# Minibinder substitutions against a methyltransferase type 11 domain-containing protein

Target, from Eubacteriales: MLSDADASFDSVISNGSLHEWEKPLCAFEEIHRVLRPGGRYCITDLRRDIYPVIKKLMYYTTQPKAMRAGMITSLMAAYTVCEITELLRNSALCGAAVTCDLFGLCISGKKE

Starting binder: MEKKKAIPLSKKGSEISEEQIKIYAKLLKKVLPNVEEPEIILKKALKKKVKSKNPFIIAVDENGKPEVVNFRLN

Modelled complex:
Amino acid sequence: MLSDADASFDSVISNGSLHEWEKPLCAFEEIHRVLRPGGRYCITDLRRDIYPVIKKLMYYTTQPKAMRAGMITSLMAAYTVCEITELLRNSALCGAAVTCDLFGLCISGKKE
Amino acid sequence: MEKKKAIPLSKKGSEISEEQIKIYAKLLKKVLPNVEEPEIILKKALKKKVKSKNPFIIAVDENGKPEVVNFRLN
Repeated sequence: MLSDADASFDSVISNGSLHEWEKPLCAFEEIHRVLRPGGRYCITDLRRDIYPVIKKLMYYTTQPKAMRAGMITSLMAAYTVCEITELLRNSALCGAAVTCDLFGLCISGKKE
Repeated sequence: MEKKKAIPLSKKGSEISEEQIKIYAKLLKKVLPNVEEPEIILKKALKKKVKSKNPFIIAVDENGKPEVVNFRLN
């Protein structure tokens, strides 16, 4: 919790948890609040809109096999690139860039 | 189709894997290119702060010191 940390940080990073954020707009506000002007952020996670062959590859490389159900749950909870782009448009991080690769997405930017 | 709500399979996070520390170190290098020994400082910070399995964010101050943030809001 960063209740006392206005403009206290030069950067913010996160990996693999965005799909679990219960109130992402509030989290984006907190990220914006705690960054100094010129501070940078990079938030990465799975994306739900991956190609079927990539999804299959991820499934069969997940070990132990018991973890595969959890990986499916996380993938189904993940944003698509379009969804997160729309969500950011109405958020404290509305200037963020959204990029993606075969497996995931990245929200990145700089506080003005 | 609408996004499904996340259902964590782990009741709490155990230690963050070496693989995840390397991922975070790469992210840290992107936002703070001058950081030295990012894996070492992240390993120390993440071990201390990985009690919560809820979403967390790593914020880094002007001295390059990382802090794990839990932003579970009311």

All structures and binding outcomes here came from computation, and none was measured.

## 1. Pro55→Phe

Binder Pro55, in a loop, rested against target Glu20 and Trp21. Given Pro55→Phe, the binder was predicted to bind worse than the starting design, which remained the reference. Phenylalanine reached the same residues, but binder Lys4 lost its hold on target Met76. Proline's compact, rigid ring may have set the loop's shape better.

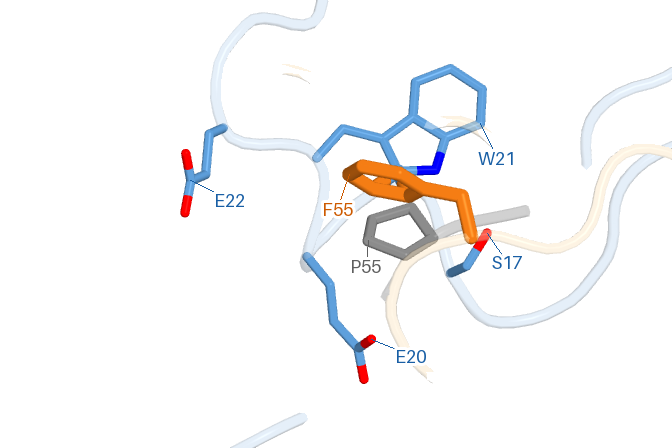
Pro55→Phe near target Ser17, Glu20, Trp21 and Glu22, with the old side chain gray, the new one orange and target residues blue. Dashes in these pictures mark polar contacts in a single prediction; the text goes by what most predictions agree on, which may be fewer bonds.

## 2. Lys53→Phe

Binder loop residue Lys53 had no lasting contact with the target. With Lys53→Phe, modelled binding was about as before, and the reference stayed. Phenylalanine found no partner either, so the position probably lay outside the interface.

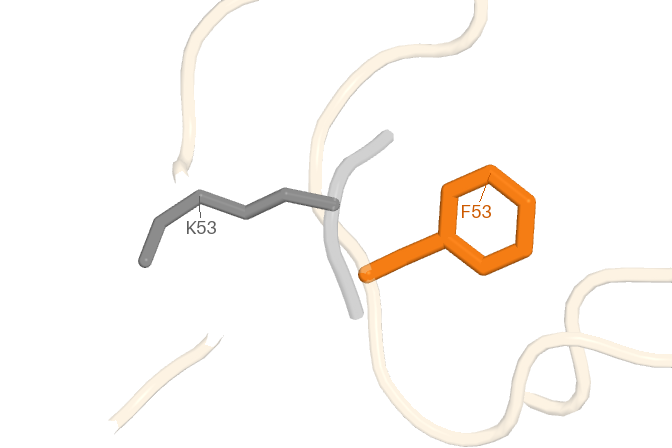
Lys53→Phe, with the old binder overlaid on the new pose and no target residue close enough to draw.

## 3. Val60→Leu

Val60, in the binder's first strand, made backbone hydrogen bonds with target Asp10 and Ser11. Engineered into the reference, Val60→Leu loosened predicted binding and was dropped. The bonds survived and leucine touched Ser11, but binder Asp61 left target Phe9. The longer side chain may have disturbed the neighboring packing.

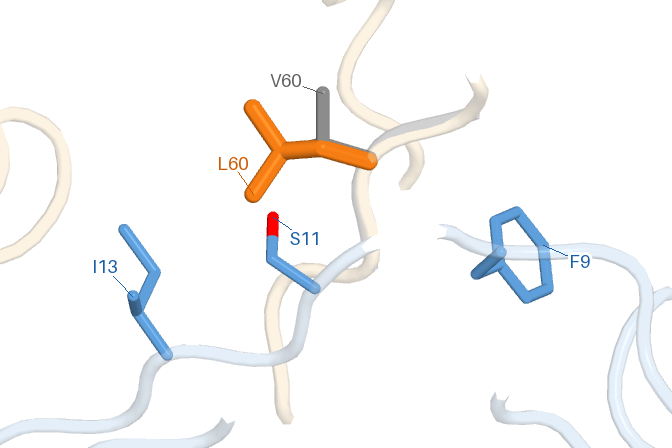
Val60→Leu near target Phe9, Ser11 and Ile13.

## 4. Pro55→Gly

This candidate replaced the binder proline lying against target Glu20 and Trp21 with glycine. Its computed association was disfavored relative to the reference, so proline stayed. Glycine only grazed Trp21, and binder Lys3 and Lys4 lost hydrogen bonds to target Ala77 and Met76. Removing the ring probably cost both contact surface and loop stiffness.

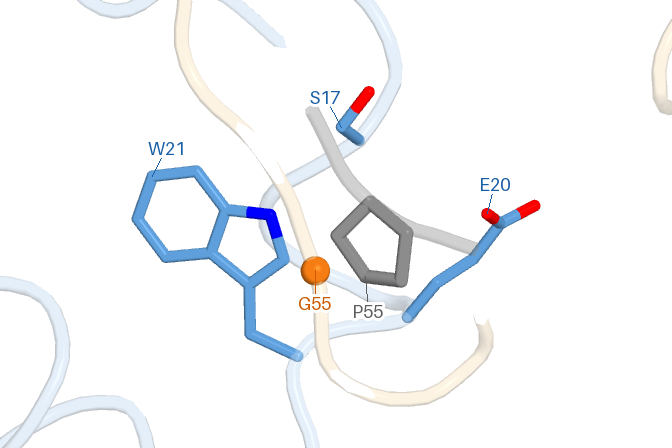
Pro55→Gly near target Ser17, Glu20 and Trp21.

## 5. Lys5→Leu

Lys5, in the binder's first helix, brushed target Glu22 and Ala77. The prediction was that Lys5→Leu weakened binding, and it was not kept. The pose shifted, bringing leucine onto target Met58 and Phe103 while binder Lys3 left target Ala77 and Tyr79. The new hydrophobic contact apparently did not repay those losses.

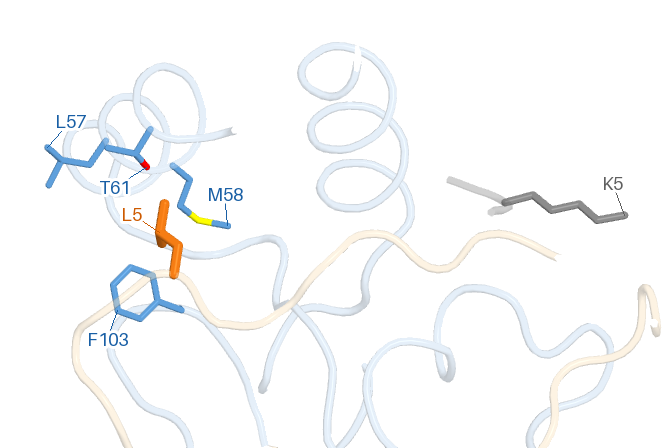
Lys5→Leu near target Leu57, Met58, Thr61 and Phe103, with the old binder overlaid on the new pose.

## 6. Lys3→Phe/Ile7→Phe

Binder Lys3, in the first helix, lay along target Ala77, Ala78 and Tyr79 and hydrogen-bonded to the Ala77 backbone. Ile7, in the following loop, touched target Thr73. Given both substitutions, the binder was expected to bind better, and this candidate became the reference.

In a shifted pose, Phe3 met target Met58 and Phe103, while Phe7 settled among Asn15, Gly16, Thr44, Asp45, Leu46 and Gly104. Binder Ala6 gained a backbone hydrogen bond to target Asn15. The rings probably anchored this segment by burying more surface, though their separate contributions were unresolved.

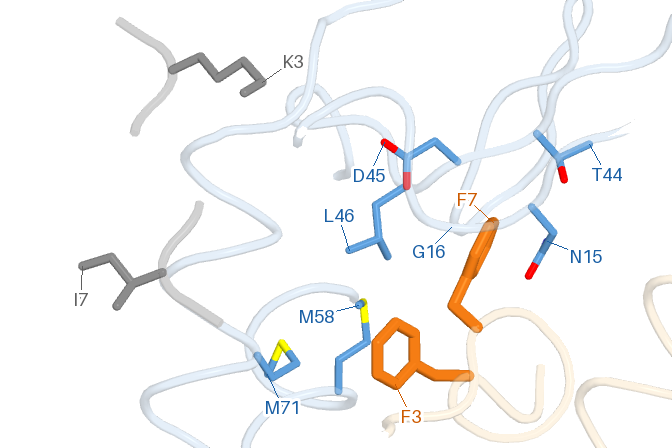
Lys3→Phe/Ile7→Phe near target Asn15, Gly16, Thr44, Asp45, Leu46, Met58 and Met71, with the old binder overlaid on the new pose.

## 7. Phe7→Val/Val31→Ala

Binder Phe7 occupied the site around target Asn15 and Leu46. Val31, in the second helix, sat against target Ser11, Ile13, Arg40, Tyr41 and Cys42. With both made smaller, the modelled binder bound far less readily, and the pair was rejected. Val7 held no stable contact, Ala31 only skimmed its site, and binder Ala6 lost its bond to Asn15. Underfilling the two sites was the likely cause.

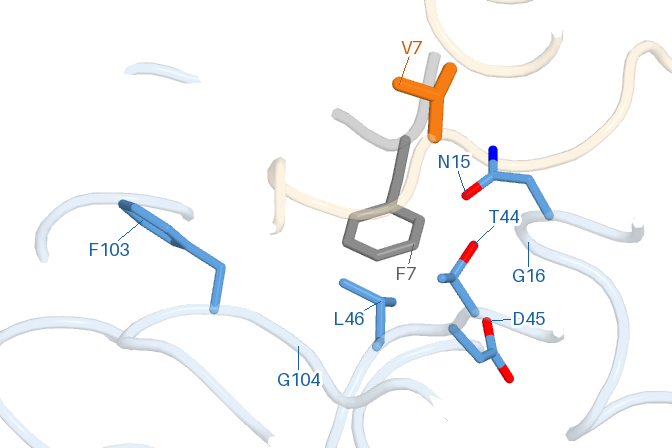
Phe7→Val near target Asn15, Gly16, Thr44, Asp45, Leu46, Phe103 and Gly104.

## 8. Phe71→Leu

Binder loop residue Phe71 touched target Leu2, Trp21 and Ala27. Introduced into the reference, Phe71→Leu tightened predicted binding and was carried forward. Leucine kept only the Trp21 contact, so the contacts did not explain the gain. A smaller, flexible side chain may simply have fitted with less strain.

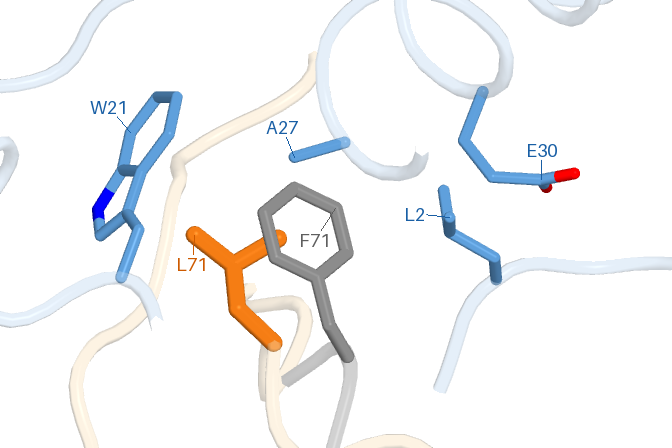
Phe71→Leu near target Leu2, Trp21, Ala27 and Glu30.

## 9. Leu9→Ile/Val31→Ile

Binder loop residue Leu9 lay against target Thr62, Met67 and Met71, and Val31 against the patch from Ser11 and Ile13 to Cys42. For the binder carrying both isoleucines, computed association was strongly disfavored, and the reference stood. Ile9 retained only Met67, while Ile31 lacked the Tyr41 and Cys42 contacts. Both remained hydrophobic, which suggested that shape mattered at one or both sites.

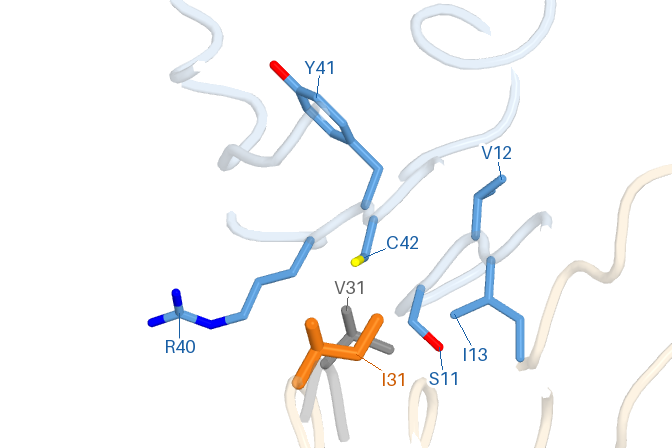
Val31→Ile near target Ser11, Val12, Ile13, Arg40, Tyr41 and Cys42.

## 10. Ala6→Gly

Ala6, in the binder's first helix, hydrogen-bonded through its backbone to target Asn15. Ala6→Gly was expected to weaken binding and was dropped. That bond disappeared, binder Phe3 left target Met58, and Phe7 left Asn15 and Thr44. Glycine's flexibility probably loosened the helix that positioned both rings.

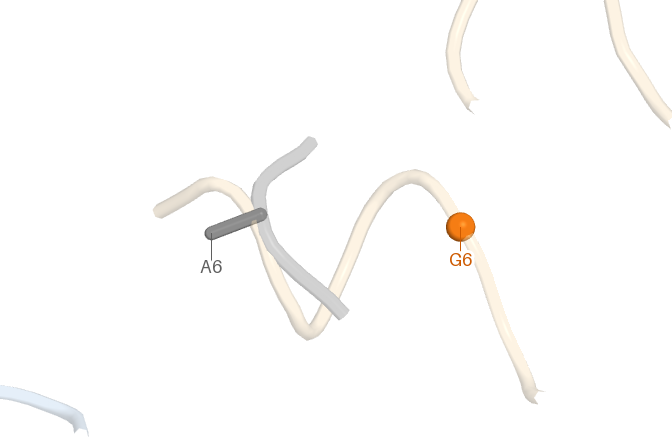
Ala6→Gly, with the old binder overlaid on the new pose and no target residue close enough to draw.

## 11. Lys4→Phe/Leu73→Asn

Lys4, in the binder's first helix, no longer had a stable partner, while loop residue Leu73 touched target Cys26. Given this pair, the binder was predicted to bind worse, so neither was kept. The pose moved, and Phe4 took up target Thr44, Asp45, Leu46 and Gly104, the site Phe7 used in the reference. Binder Phe3 and Ala6 lost their contacts, and Asn73 just brushed target Lys23. The extra ring may have competed with the existing anchors.

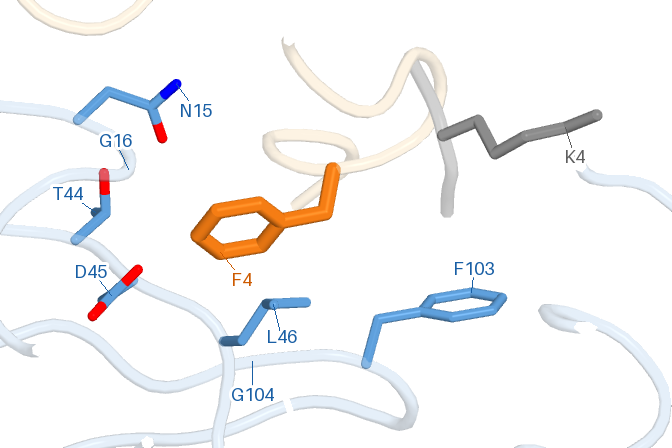
Lys4→Phe near target Asn15, Gly16, Thr44, Asp45, Leu46, Phe103 and Gly104, with the old binder overlaid on the new pose.

## 12. Ala59→Leu/Leu73→Ser

Ala59, in the binder's first strand, touched target Phe9, and Leu73 touched target Cys26. With both substitutions, the modelled binder bound more readily and became the reference. Leu59 reached target Val12 as well as Phe9, while Ser73 had no lasting contact. Fuller hydrophobic packing beside the strand was a plausible reason, although neither change was tested alone.

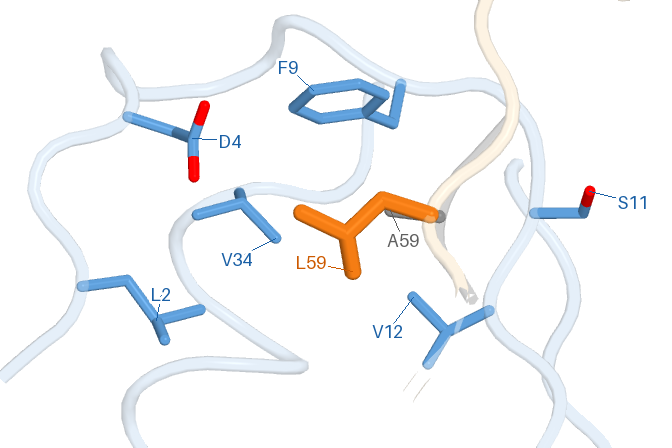
Ala59→Leu near target Leu2, Asp4, Phe9, Ser11, Val12 and Val34.

## 13. Pro55→His/Arg72→Tyr

Binder Pro55 rested on target Glu20 and Trp21, and loop residue Arg72 formed a salt bridge with target Glu22. Built into the reference, the pair greatly loosened predicted binding and was rejected. His55 hydrogen-bonded to Glu20 but lacked the Trp21 contact, and Tyr72 found no partner. The pose shifted, pulling binder Phe3 off target Met58 and Phe103. Losing the proline, the charge pair or both could have been responsible.

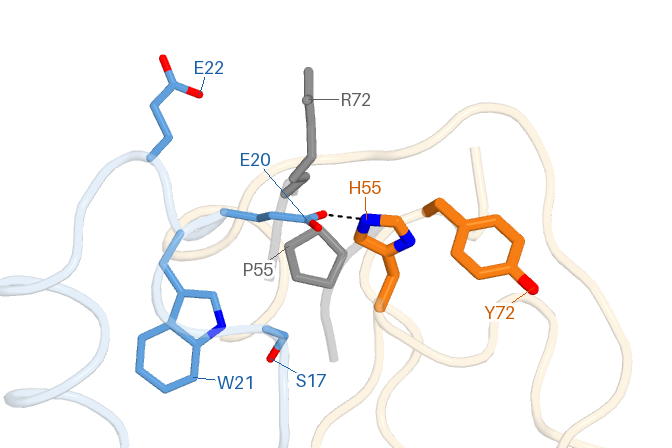
Pro55→His/Arg72→Tyr near target Ser17, Glu20, Trp21 and Glu22.

## 14. Val60→Ser/Glu62→Lys

Binder Val60 paired through its backbone with target Asp10 and Ser11, while loop residue Glu62 only grazed Asp10 and Arg36. This candidate's computed association was on par with the reference, which was retained. Ser60 kept the pairing, and Lys62 lay against Asp10 and added a backbone hydrogen bond to it. Binder Ala6 and Phe7, however, lost target Asn15, so gains and losses may have cancelled.

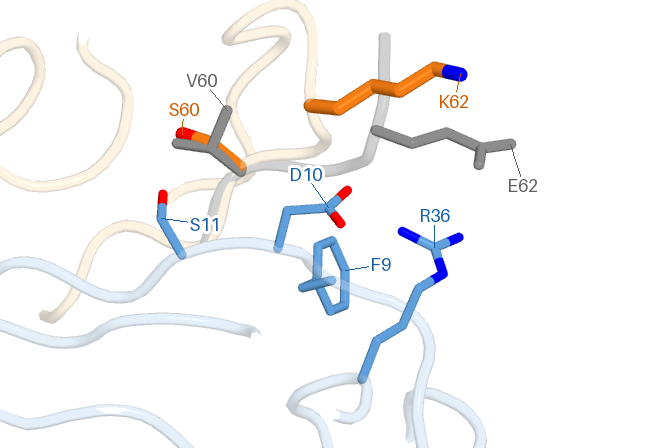
Val60→Ser/Glu62→Lys near target Phe9, Asp10, Ser11 and Arg36.

## 15. Ala6→Arg/Leu71→Pro

Binder Ala6 bonded to target Asn15, and Leu71 touched target Trp21. The prediction was that the pair weakened binding, and it was not kept. Arg6 preserved its bond and added a salt bridge to target Asp101, and Pro71 still met Trp21. However, binder Pro55 left Trp21, and Ile57 left target Val12 and Ile31. The new proline may have distorted the nearby packing.

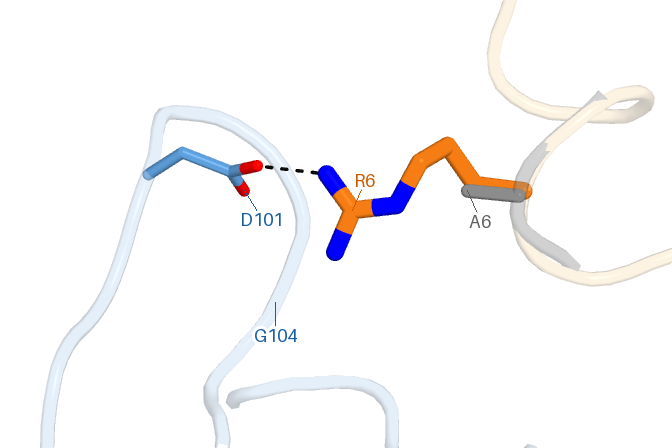
Ala6→Arg near target Asp101 and Gly104.

## 16. Ile23→Val/Tyr24→Phe

In the binder's second helix, Ile23 touched target Asn15, while Tyr24 lay along Ile13, Ser14 and Asn15 and hydrogen-bonded to the Asn15 backbone. Given both substitutions, the binder was expected to bind better, and it became the reference. Val23 and Phe24 touched the same residues without that hydrogen bond. The contacts offered no clear explanation, though slightly smaller side chains may have seated more comfortably.

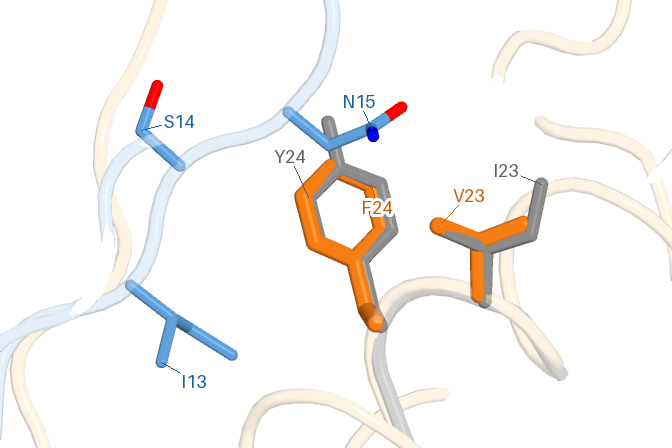
Ile23→Val/Tyr24→Phe near target Ile13, Ser14 and Asn15.

## The final design

The best design overall was candidate 16: MEFKKAFPLSKKGSEISEEQIKVFAKLLKKVLPNVEEPEIILKKALKKKVKSKNPFIILVDENGKPEVVNLRSN

It carried Lys3→Phe/Ile7→Phe/Ile23→Val/Tyr24→Phe/Ala59→Leu/Phe71→Leu/Leu73→Ser. It was predicted to bind far better than the starting binder, with a confidently modelled interface.

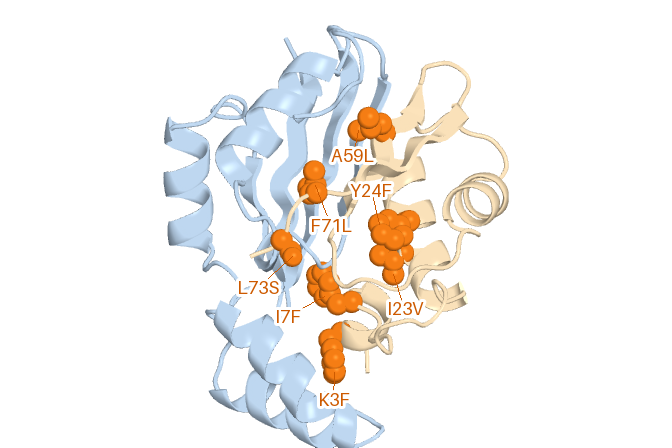
The final complex, with the target pale blue, the binder pale orange and side chains that differ from the start as orange spheres.

## What the target wants from a binder

The predictions favored a binder strand paired with the target's, with Ile58 bonded through its backbone to target Ile13, and Val60 to Asp10 and Ser11. Hydrophobic side chains flanked this pairing: binder Ile57 against target Val12, Trp21 and Ile31, Leu59 against Phe9 and Val12, and Val23, Phe24, Leu27 and Val31 along the stretch from Ser11 to Asn15.

Near the binder's N-terminus, they favored aromatic rings at position 3, for target Met58 and Phe103, and position 7, for the site around Asn15 and Leu46. Ala6 supported this segment, and Leu9 met target Met67 and Met71. Around target Trp21, the preferred binder residues were Pro55 and Leu71, with Arg72 offering a positive charge to Glu22.

The predictions argued against replacing binder Pro55, putting glycine at position 6, or using leucine at 5 or 60. Shrinking positions 7 and 31 together was especially costly, as were isoleucines at both 9 and 31 and the Pro55→His/Arg72→Tyr pair. A new contact tended not to help when established ones were lost along with it.